The target was a DNA repair protein from a bacterium of the Terrabacteria group, possibly just one domain of it. The site was a mostly helical patch, where two stretches of the chain brought small hydrophobic residues together with charged ones.

Target sequence: MAATTSQAVSALPFTGNPEADRLLVDEPLALLIGFVLDQQIQLQMAFSGPLELKRRIGSLDAGRIAAMDPATLEEAFRRRPALHRFPGSMGRRTQELCAALVRDYGGDPSRVWNEARDGRDLKARLLGLPGIGEMKAATLVAILTRRLGVRPPGWEDVLPKHPTLGDVDSPEALTRYQEGKRAHKAEIRAQQAESGRRK

The binder was a 121-residue nanobody, with this starting sequence: EVQLVESGGGVVQPGGSLRLSCAASGFTVKRYAMSWVRQAPGKGPEWVSYILPFVDYTRYADSVKGRFTISRDNSKNTLYLQMNSLRPEDTALYYCAKPTAEGFFFDFDLSSQGTLVTVSS

A model of the two together, with the target as the first chain:
């Protein structure tokens, strides 16, 4: 059998907490919120945030979050232990994401990828979401296609050419991925320092 | 302190138009799912319209769809309701409303006096 299987997984092993890992698959909004929070904090904290947010506000629903009192939502992020270093900004960005999901996808985040006509459309839809830039969109493409079975025509053409969280299938693979990412960043910094010295 | 001050109500004949304003202070209307709500004499509150934060996404009760338009002016921190083709059944006290902590639509925190609209010949 070919090495490329389309079998959807039941968890993404990003947090070390099985419930949080399952939520990232069970609730599309949890996956997207995790990516919004994945800045300036540890990856494990960012992807654990959606489960804790759900516990604090009762549900993860784009329509509800978009319409929620901003101060109440911010308090849910700020309550100890805080979900992020910048709970005010992350509350706002989460609400912006949800408002866009209501406007463009009827409040159903799964429509972002389930309605994609092809791989290029999938990538473009992800890029259009507030808080989802090029690198996050590429990583989401890899997760959706490799792990979650979302394979519109031409999906292979938009896969990133470098390792991403889409390659992470175990806690050990996450460790290797993070080690490799640190090593790559160190190599690039060394190359940039050498290039700047020649100028 | 949070305040909502409605204005623009009055007496108008059927088929007429009115524009309601809701000036907000103590918060930024762009950040909230703002609503217009009305309460006819002897009736409970009825949701009329809302506008989501950050985006120009609006919804209307079926009874006013096509006749009423909600909007906001972020530079004036003011919410509006343009009411056209008014009917006697539109007679009500009109409020603008912030969402409650848990939602919108049918769970209003009505903290203002409202502005009365009377449609009669």
């Amino acid at each position: 059998m070919a090495a490329t299987t389309s079998q959807a997984v039941s968890a993404l092993p990003f947090t070390g907490n099985p419930e949080a890992d399952r939520l990232l698959v069970d609730e599309p909004l949890a996956l997207l919120i995790g990516f919004v929070l994945d800045q300036q904090i540890q990856l494990q904290m960012a992807f654990s945030g959606p489960l804790e947010l759900k516990r604090r506000i009762g549900s993860l629903d784009a329509g509800r979050i978009a319409a929620m009192d901003p101060a109440t939502l911010e308090e849910a992020f700020r309550r100890r232990p805080a979900l992020h270093r910048f709970p005010g900004s992350m509350g706002r960005r989460t609400q912006e994401l949800c408002a866009a999901l209501v406007r463009d996808y009827g409040g159903d985040p799964s429509r972002v990828w389930n309605e994609a006509r092809d791989g290029r459309d999938l990538k473009a839809r992800l890029l259009g979401l507030p808080g989802i830039g090029e690198m996050k969109a590429a990583t989401l493409v890899a997760i959706l296609t490799r792990r979650l079975g979302v394979r519109p025509p031409g999906w292979e053409d938009v896969l990133p050419k470098h390792p991403t969280l889409g390659d992470v299938d175990s806690p050990e693979a996450l460790t290797r991925y993070q080690e490799g990412k640190r090593a790559h960043k160190a190599e690039i910094r060394a190359q940039q320092a050498e290039s700047g010295r020649r100028k | 302190e949070v305040q909502l001050v409605e204005s623009g109500g009055g007496v108008v004949q059927p088929g007429g138009s009115l524009r309601l304003s809701c000036a907000a202070s103590g918060f930024t209307v762009k950040r909230y799912a703002m609503s217009w709500v009305r309460q006819a004499p002897g009736k409970g509150p009825e949701w009329v319209s809302y506008i989501l934060p950050f985006v120009d996404y609006t919804r209307y009760a079926d009874s006013v769809k096509g006749r009423f338009t909600i909007s906001r002016d972020n530079s004036k921190n003011t919410l509006y309701l343009q009411m056209n083709s008014l009917r006697p059944e539109d007679t009500a006290l009109y409020y603008c409303a912030k969402p409650t902590a848990e939602g919108f639509f049918f769970d209003f925190d009505l903290s203002s006096q409202g502005t009365l609209v009377t449609v009669s010949s």

Numbering runs sequentially along each chain, rather than by an antibody scheme. One stretch of the site ran from target A66 to T72, with M68 and D69 in a short loop between helices. The other was helical and presented R92, Q95, E96, A99, A100, V102 and R103. All structures and effects on binding were computed, not measured, and may be mistaken.

The first variant carried L52F, putting an aromatic ring into the binder's CDR2. The starting design had no reliably modelled position on the target, so the leucine had no contacts to assign. The replacement was disfavored by the calculation, and L52 stayed. The variant's placement was also uncertain, leaving no contacts to explain the difference.

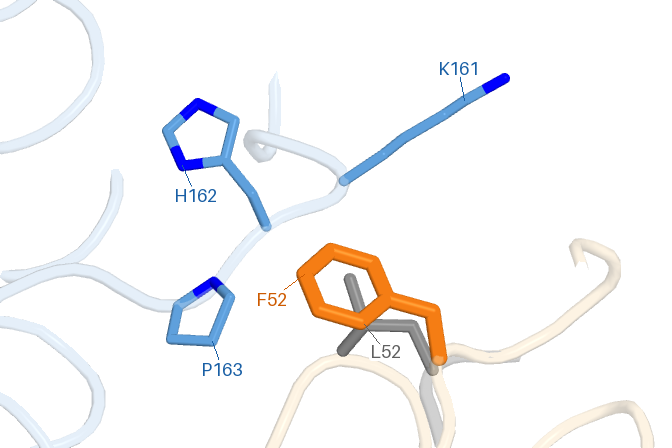
L52F near target K161, H162 and P163, with the old binder laid onto the new pose; the old side chain is gray, the new one orange and target residues blue. In every panel, a dashed line is a polar contact in that particular model; the description keeps to bonds found in a majority of the models.

Again on the starting design, A101P changed a CDR3 alanine whose partners were likewise undefined. This variant outperformed the start in silico by a wide margin and became the best design so far. The nanobody now had a well-defined position, although P101 only grazed target D69 and T72. With so little contact, the likelier explanation was conformational: proline restricts the backbone and may have held CDR3 in a shape suited to the site.

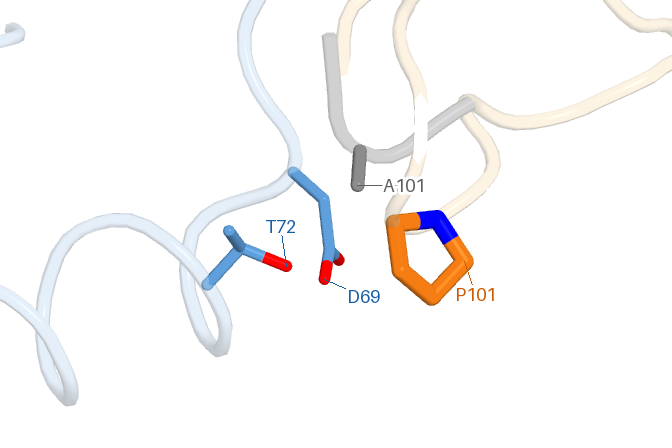
A101P beside target D69 and T72.

On that background, P99Y replaced a proline at the base of CDR3 that rested against target D69. The change was predicted to be severely damaging and was dropped. The binder could no longer be placed with any certainty. Tyrosine may have been too bulky there, or the loop may have needed the proline's restraint.

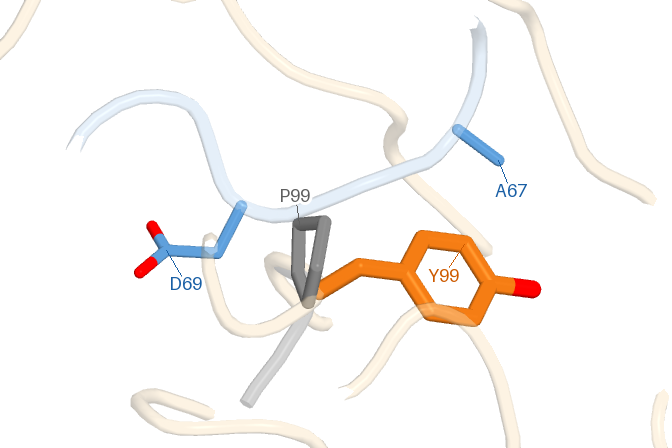
P99Y laid onto the earlier design's pose, with target A67 and D69.

P101L exchanged the proline lying lightly against target D69 and T72 for a larger, more flexible hydrophobic residue. The calculation strongly disfavored it, so P101 was retained. As with alanine here, no clear binding mode emerged, which suggested that the ring's geometry mattered more than hydrophobic surface.

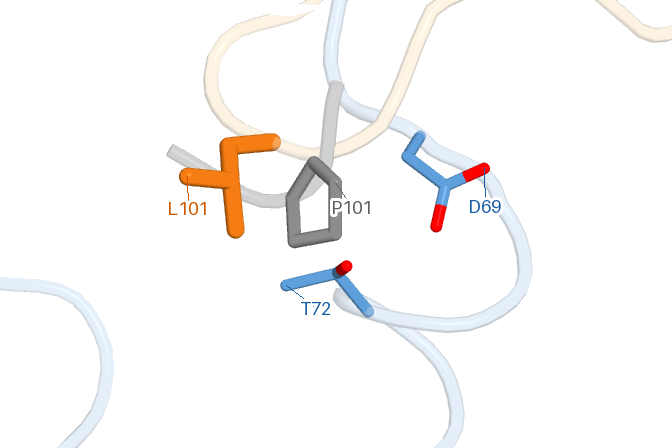
P101L with target D69 and T72.

In CDR2, Y57L put leucine in place of a tyrosine that lay against target V102 and R103. It badly underperformed the best design so far in silico, and the modelled complex lost its definition. A flat aromatic ring can cover both a valine and the long side chain of an arginine, and leucine probably lacked the reach and shape to do so.

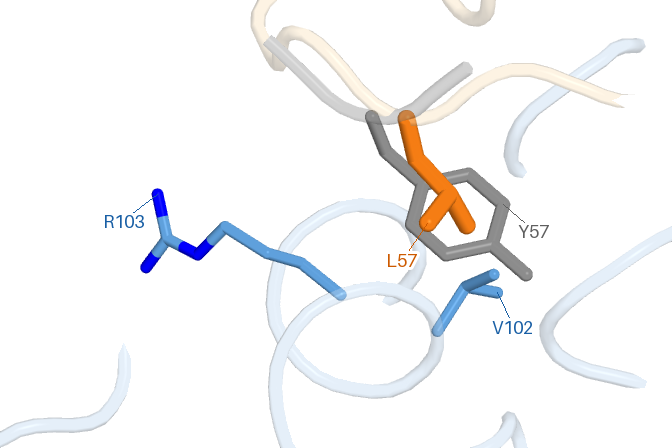
Y57L next to target V102 and R103.

The binder's F54, also in CDR2, lay across target R92, Q95 and E96, and F54Q offered these polar residues a polar partner. The replacement was heavily disfavored by the calculation. No dependable placement remained. Despite their polar tips, these target side chains have hydrocarbon stems, which probably formed a better seat for a ring than for an amide.

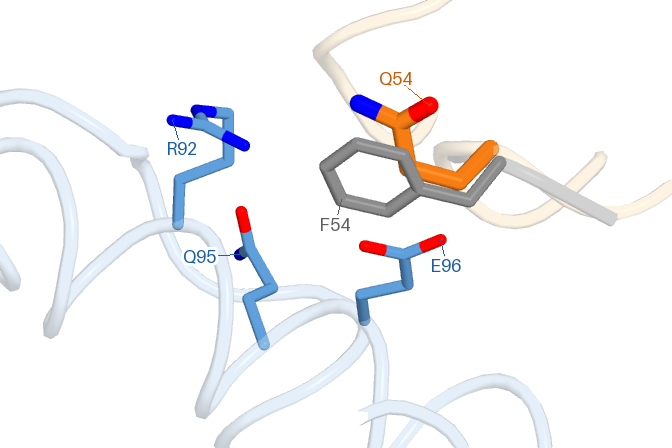
F54Q superposed on the earlier design's pose, with target R92, Q95 and E96.

One position earlier, P53L replaced a proline in contact with target A66. The prediction was of serious damage, and the proline stayed. With no trustworthy arrangement to inspect, the cause was uncertain, but losing the proline could have loosened the CDR2 turn that presented F54.

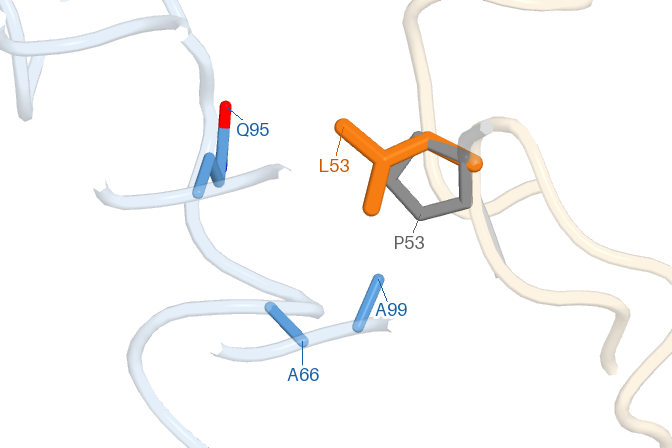
P53L among target A66, Q95 and A99.

F54K put a positive charge where the phenyl ring met target R92, Q95 and E96. In silico, this variant underperformed by a long way. Lysine might in principle have paired with E96, but the model gave no settled complex. The ring's broad face was gone, and the charge of nearby R92 may have added repulsion.

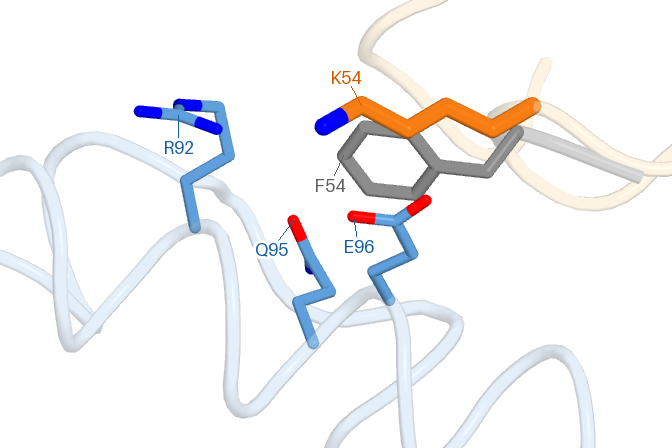
F54K laid onto the earlier design's pose, beside target R92, Q95 and E96.

Back in CDR3, P99G removed the ring that leaned on target D69, leaving no side chain. This was strongly disfavored by the calculation, and the binder's position became uncertain. Since glycine and tyrosine had both fared poorly, crowding alone could not account for this position. The shared loss of proline's stiffness and fit against D69 was more plausible.

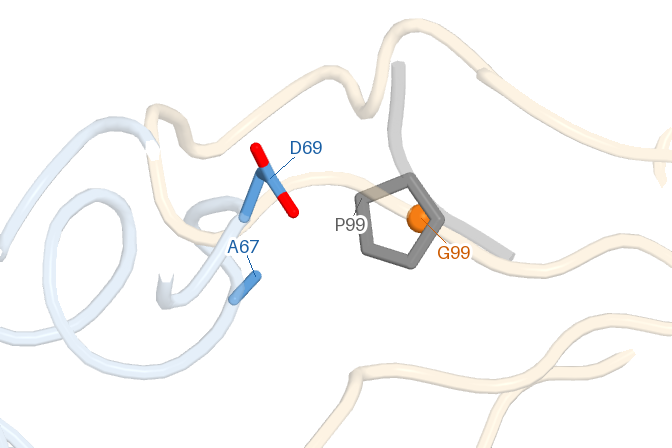
P99G overlaid on the earlier design's pose, with target A67 and D69.

F54N set a short amide in place of the ring spanning target R92, Q95 and E96. It was predicted to be highly damaging, so F54 remained. No convincing interface was modelled. Like glutamine and lysine, asparagine presumably could not supply a wide nonpolar surface against this helix.

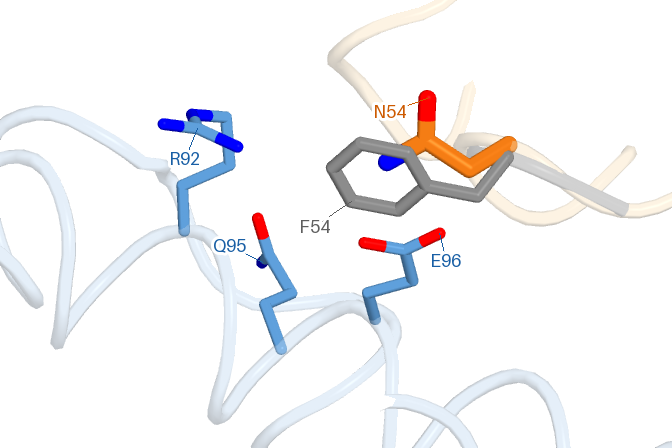
F54N on the earlier design's pose, near target R92, Q95 and E96.

In CDR1, K30S shortened and neutralized a lysine that had no consistent contact with the target. The calculation favored it, and it joined A101P in the best design so far. Serine made no consistent contact either, while binder R31 lost its packing against target R92, and binder P53 its packing against target A66. The contacts therefore did not explain the gain. One possibility was that less positive charge suited a site bearing arginines.

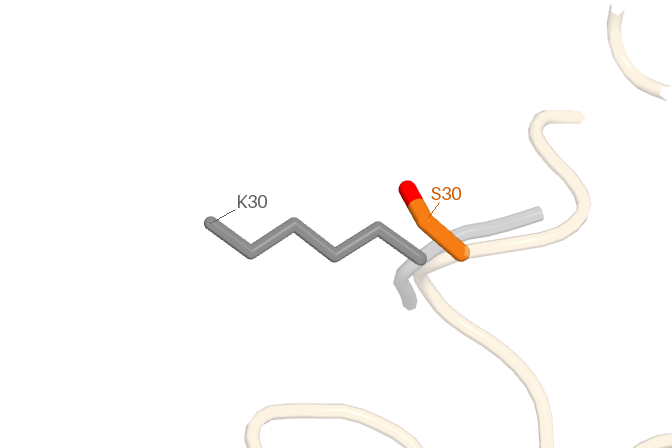
K30S, with no target residue close enough to be drawn.

L52V was made on this new background, trimming a leucine nestled against target A66, A67 and V102. The variant underperformed severely in silico and was set aside. It could not be positioned reliably. Valine is shorter and branches nearer the backbone, so it may have failed to reach across this hydrophobic patch. Together with the earlier phenylalanine result, that hinted at a need for leucine's particular shape.

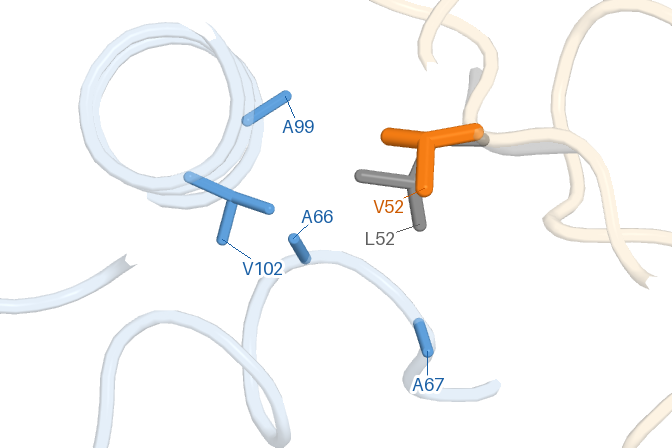
L52V laid onto the earlier design's pose, with target A66, A67, A99 and V102.

By now the binder's F54 touched target A99 as well as R92, Q95 and E96, and F54I swapped its ring for a branched aliphatic side chain. The calculation disfavored this sharply, and returned no well-defined complex. Hydrophobicity alone seemed insufficient: what isoleucine, glutamine, lysine and asparagine all lacked was a flat aromatic face.

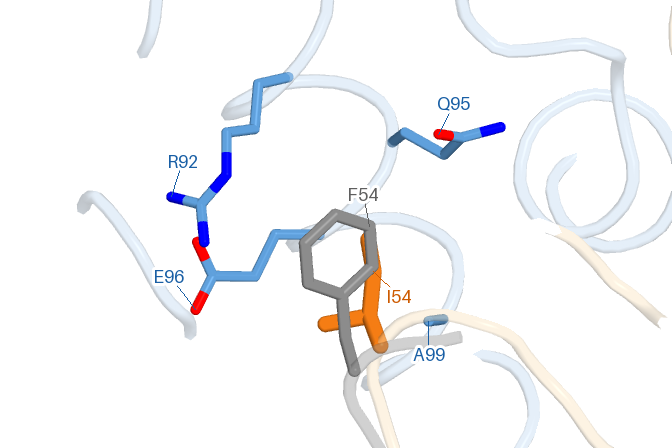
F54I superposed on the earlier design's pose, with target R92, Q95, E96 and A99.

V29F enlarged a CDR1 valine that made no persistent contact with the target. It was predicted to be advantageous and was carried forward with K30S and A101P. F29 also stayed out of the interface, but binder R31 regained its packing against target R92, and binder Y32 gained a hydrogen bond to target D69. Phenylalanine is common here in antibody heavy chains, where it tucks beneath CDR1, so it may have braced the loop and positioned its neighbors.

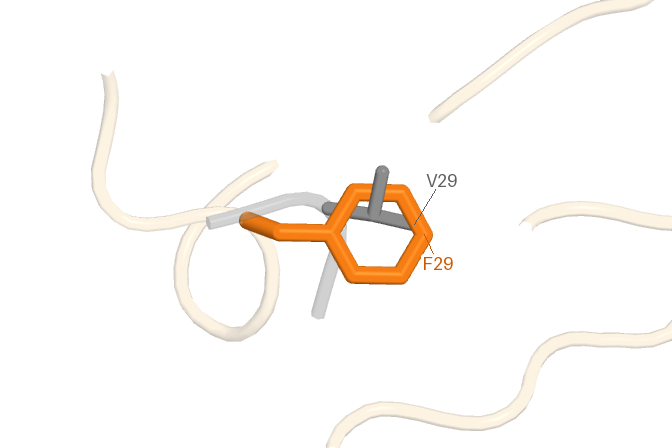
V29F, shown without target residues because none lies close enough.

P53V introduced a branched side chain at the CDR2 proline, which at this stage only brushed target A66 and A99. It underperformed the best design so far in silico and was not kept. The complex remained defined, with V53 just reaching A99 and binder F104 newly resting against target R64. That added contact apparently did not make up for the proline, whose role in shaping the turn would also fit the leucine result.

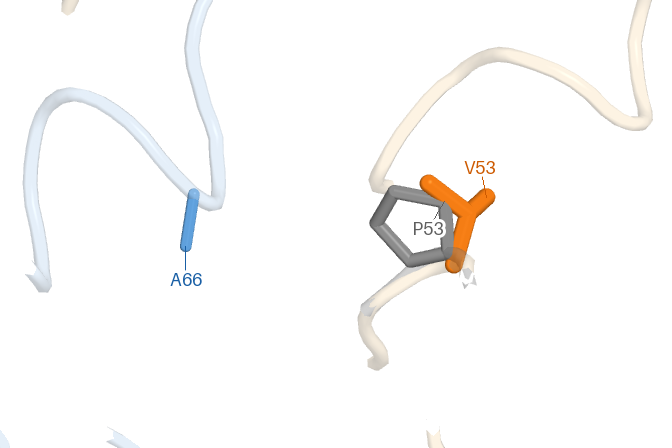
P53V beside target A66.

At the end of CDR1, A33F placed a large ring where an alanine methyl group met target A67. The replacement was predicted to be very damaging, and A33 stayed. The variant had no credible placement. The two chains probably approached too closely here to leave room for phenylalanine.

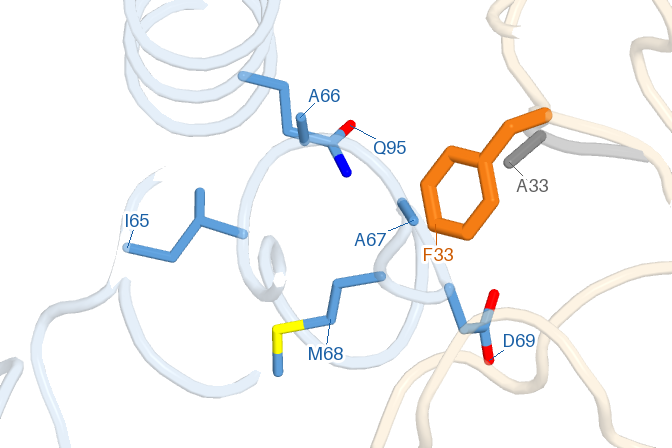
A33F laid onto the earlier design's pose, with target I65, A66, A67, M68, D69 and Q95.

R31K kept the positive charge of a CDR1 arginine that lay against target P70 and R92, despite the latter's like charge. The calculation disfavored it by a large margin. Lysine only skimmed target P70 and Q95 and no longer packed against R92. Arginine's flat guanidinium group can stack on another arginine, so its shape and reach probably mattered in a way that charge alone could not reproduce.

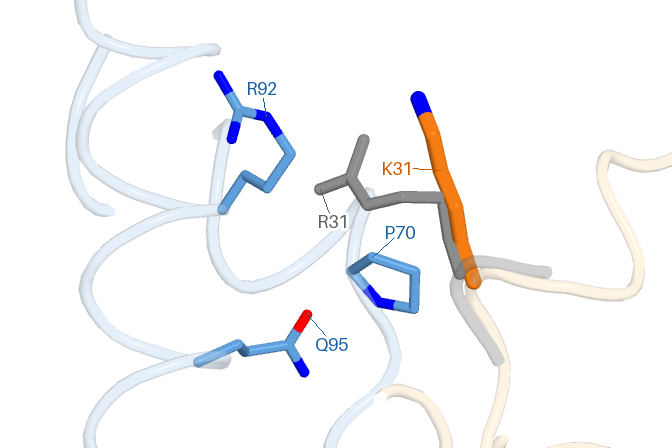
R31K with target P70, R92 and Q95.

The best design overall combined V29F, K30S and A101P. It far outperformed the starting design in silico, and its interface was modelled with confidence.

Final sequence: EVQLVESGGGVVQPGGSLRLSCAASGFTFSRYAMSWVRQAPGKGPEWVSYILPFVDYTRYADSVKGRFTISRDNSKNTLYLQMNSLRPEDTALYYCAKPTPEGFFFDFDLSSQGTLVTVSS

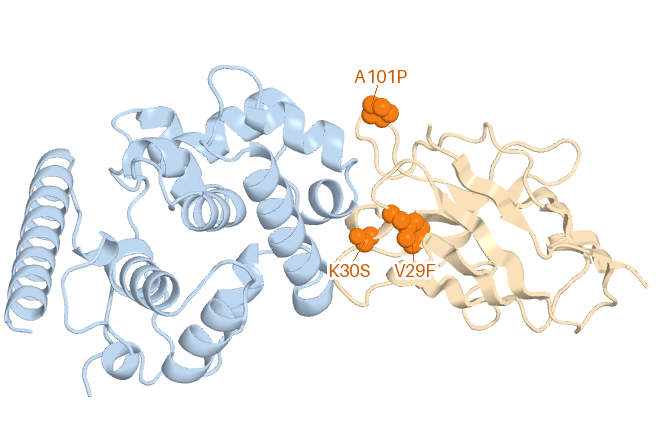
The whole final complex, with the target pale blue, the binder pale orange and the side chains that differ from the start (F29, S30 and P101) as orange spheres.

For this target, the predictions favored a binder that covered the helical surface with closely fitted hydrophobic and aromatic side chains. CDR2 supplied much of that cover. Leucine at 52 spanned target A66, A67, A99 and V102, phenylalanine at 54 lay across R92, Q95, E96 and A99, and tyrosine at 57 met V102 and R103. In CDR1, the preference was for arginine at 31 against target P70 and R92, and for a small residue at 33 against A67. Other binder residues took part but were never varied: Y32 hydrogen-bonded to target D69 and rested on D69 and P70, V55 touched A99 and R103, and F105 touched A67.

The predictions also favored residues likely to hold the loops in shape. These were the binder's prolines at 53, at 99 against target M68 and D69, and at 101, which made a backbone hydrogen bond to target T72 in the final model. Just outside the interface, phenylalanine was preferred to valine at 29, and serine to lysine at 30. The changes to avoid, by these calculations, were replacing those prolines, crowding position 33, resizing L52, treating lysine as equivalent to R31, and giving up the aromatic rings at 54 or 57, even where the facing target residues looked as though they called for a polar partner.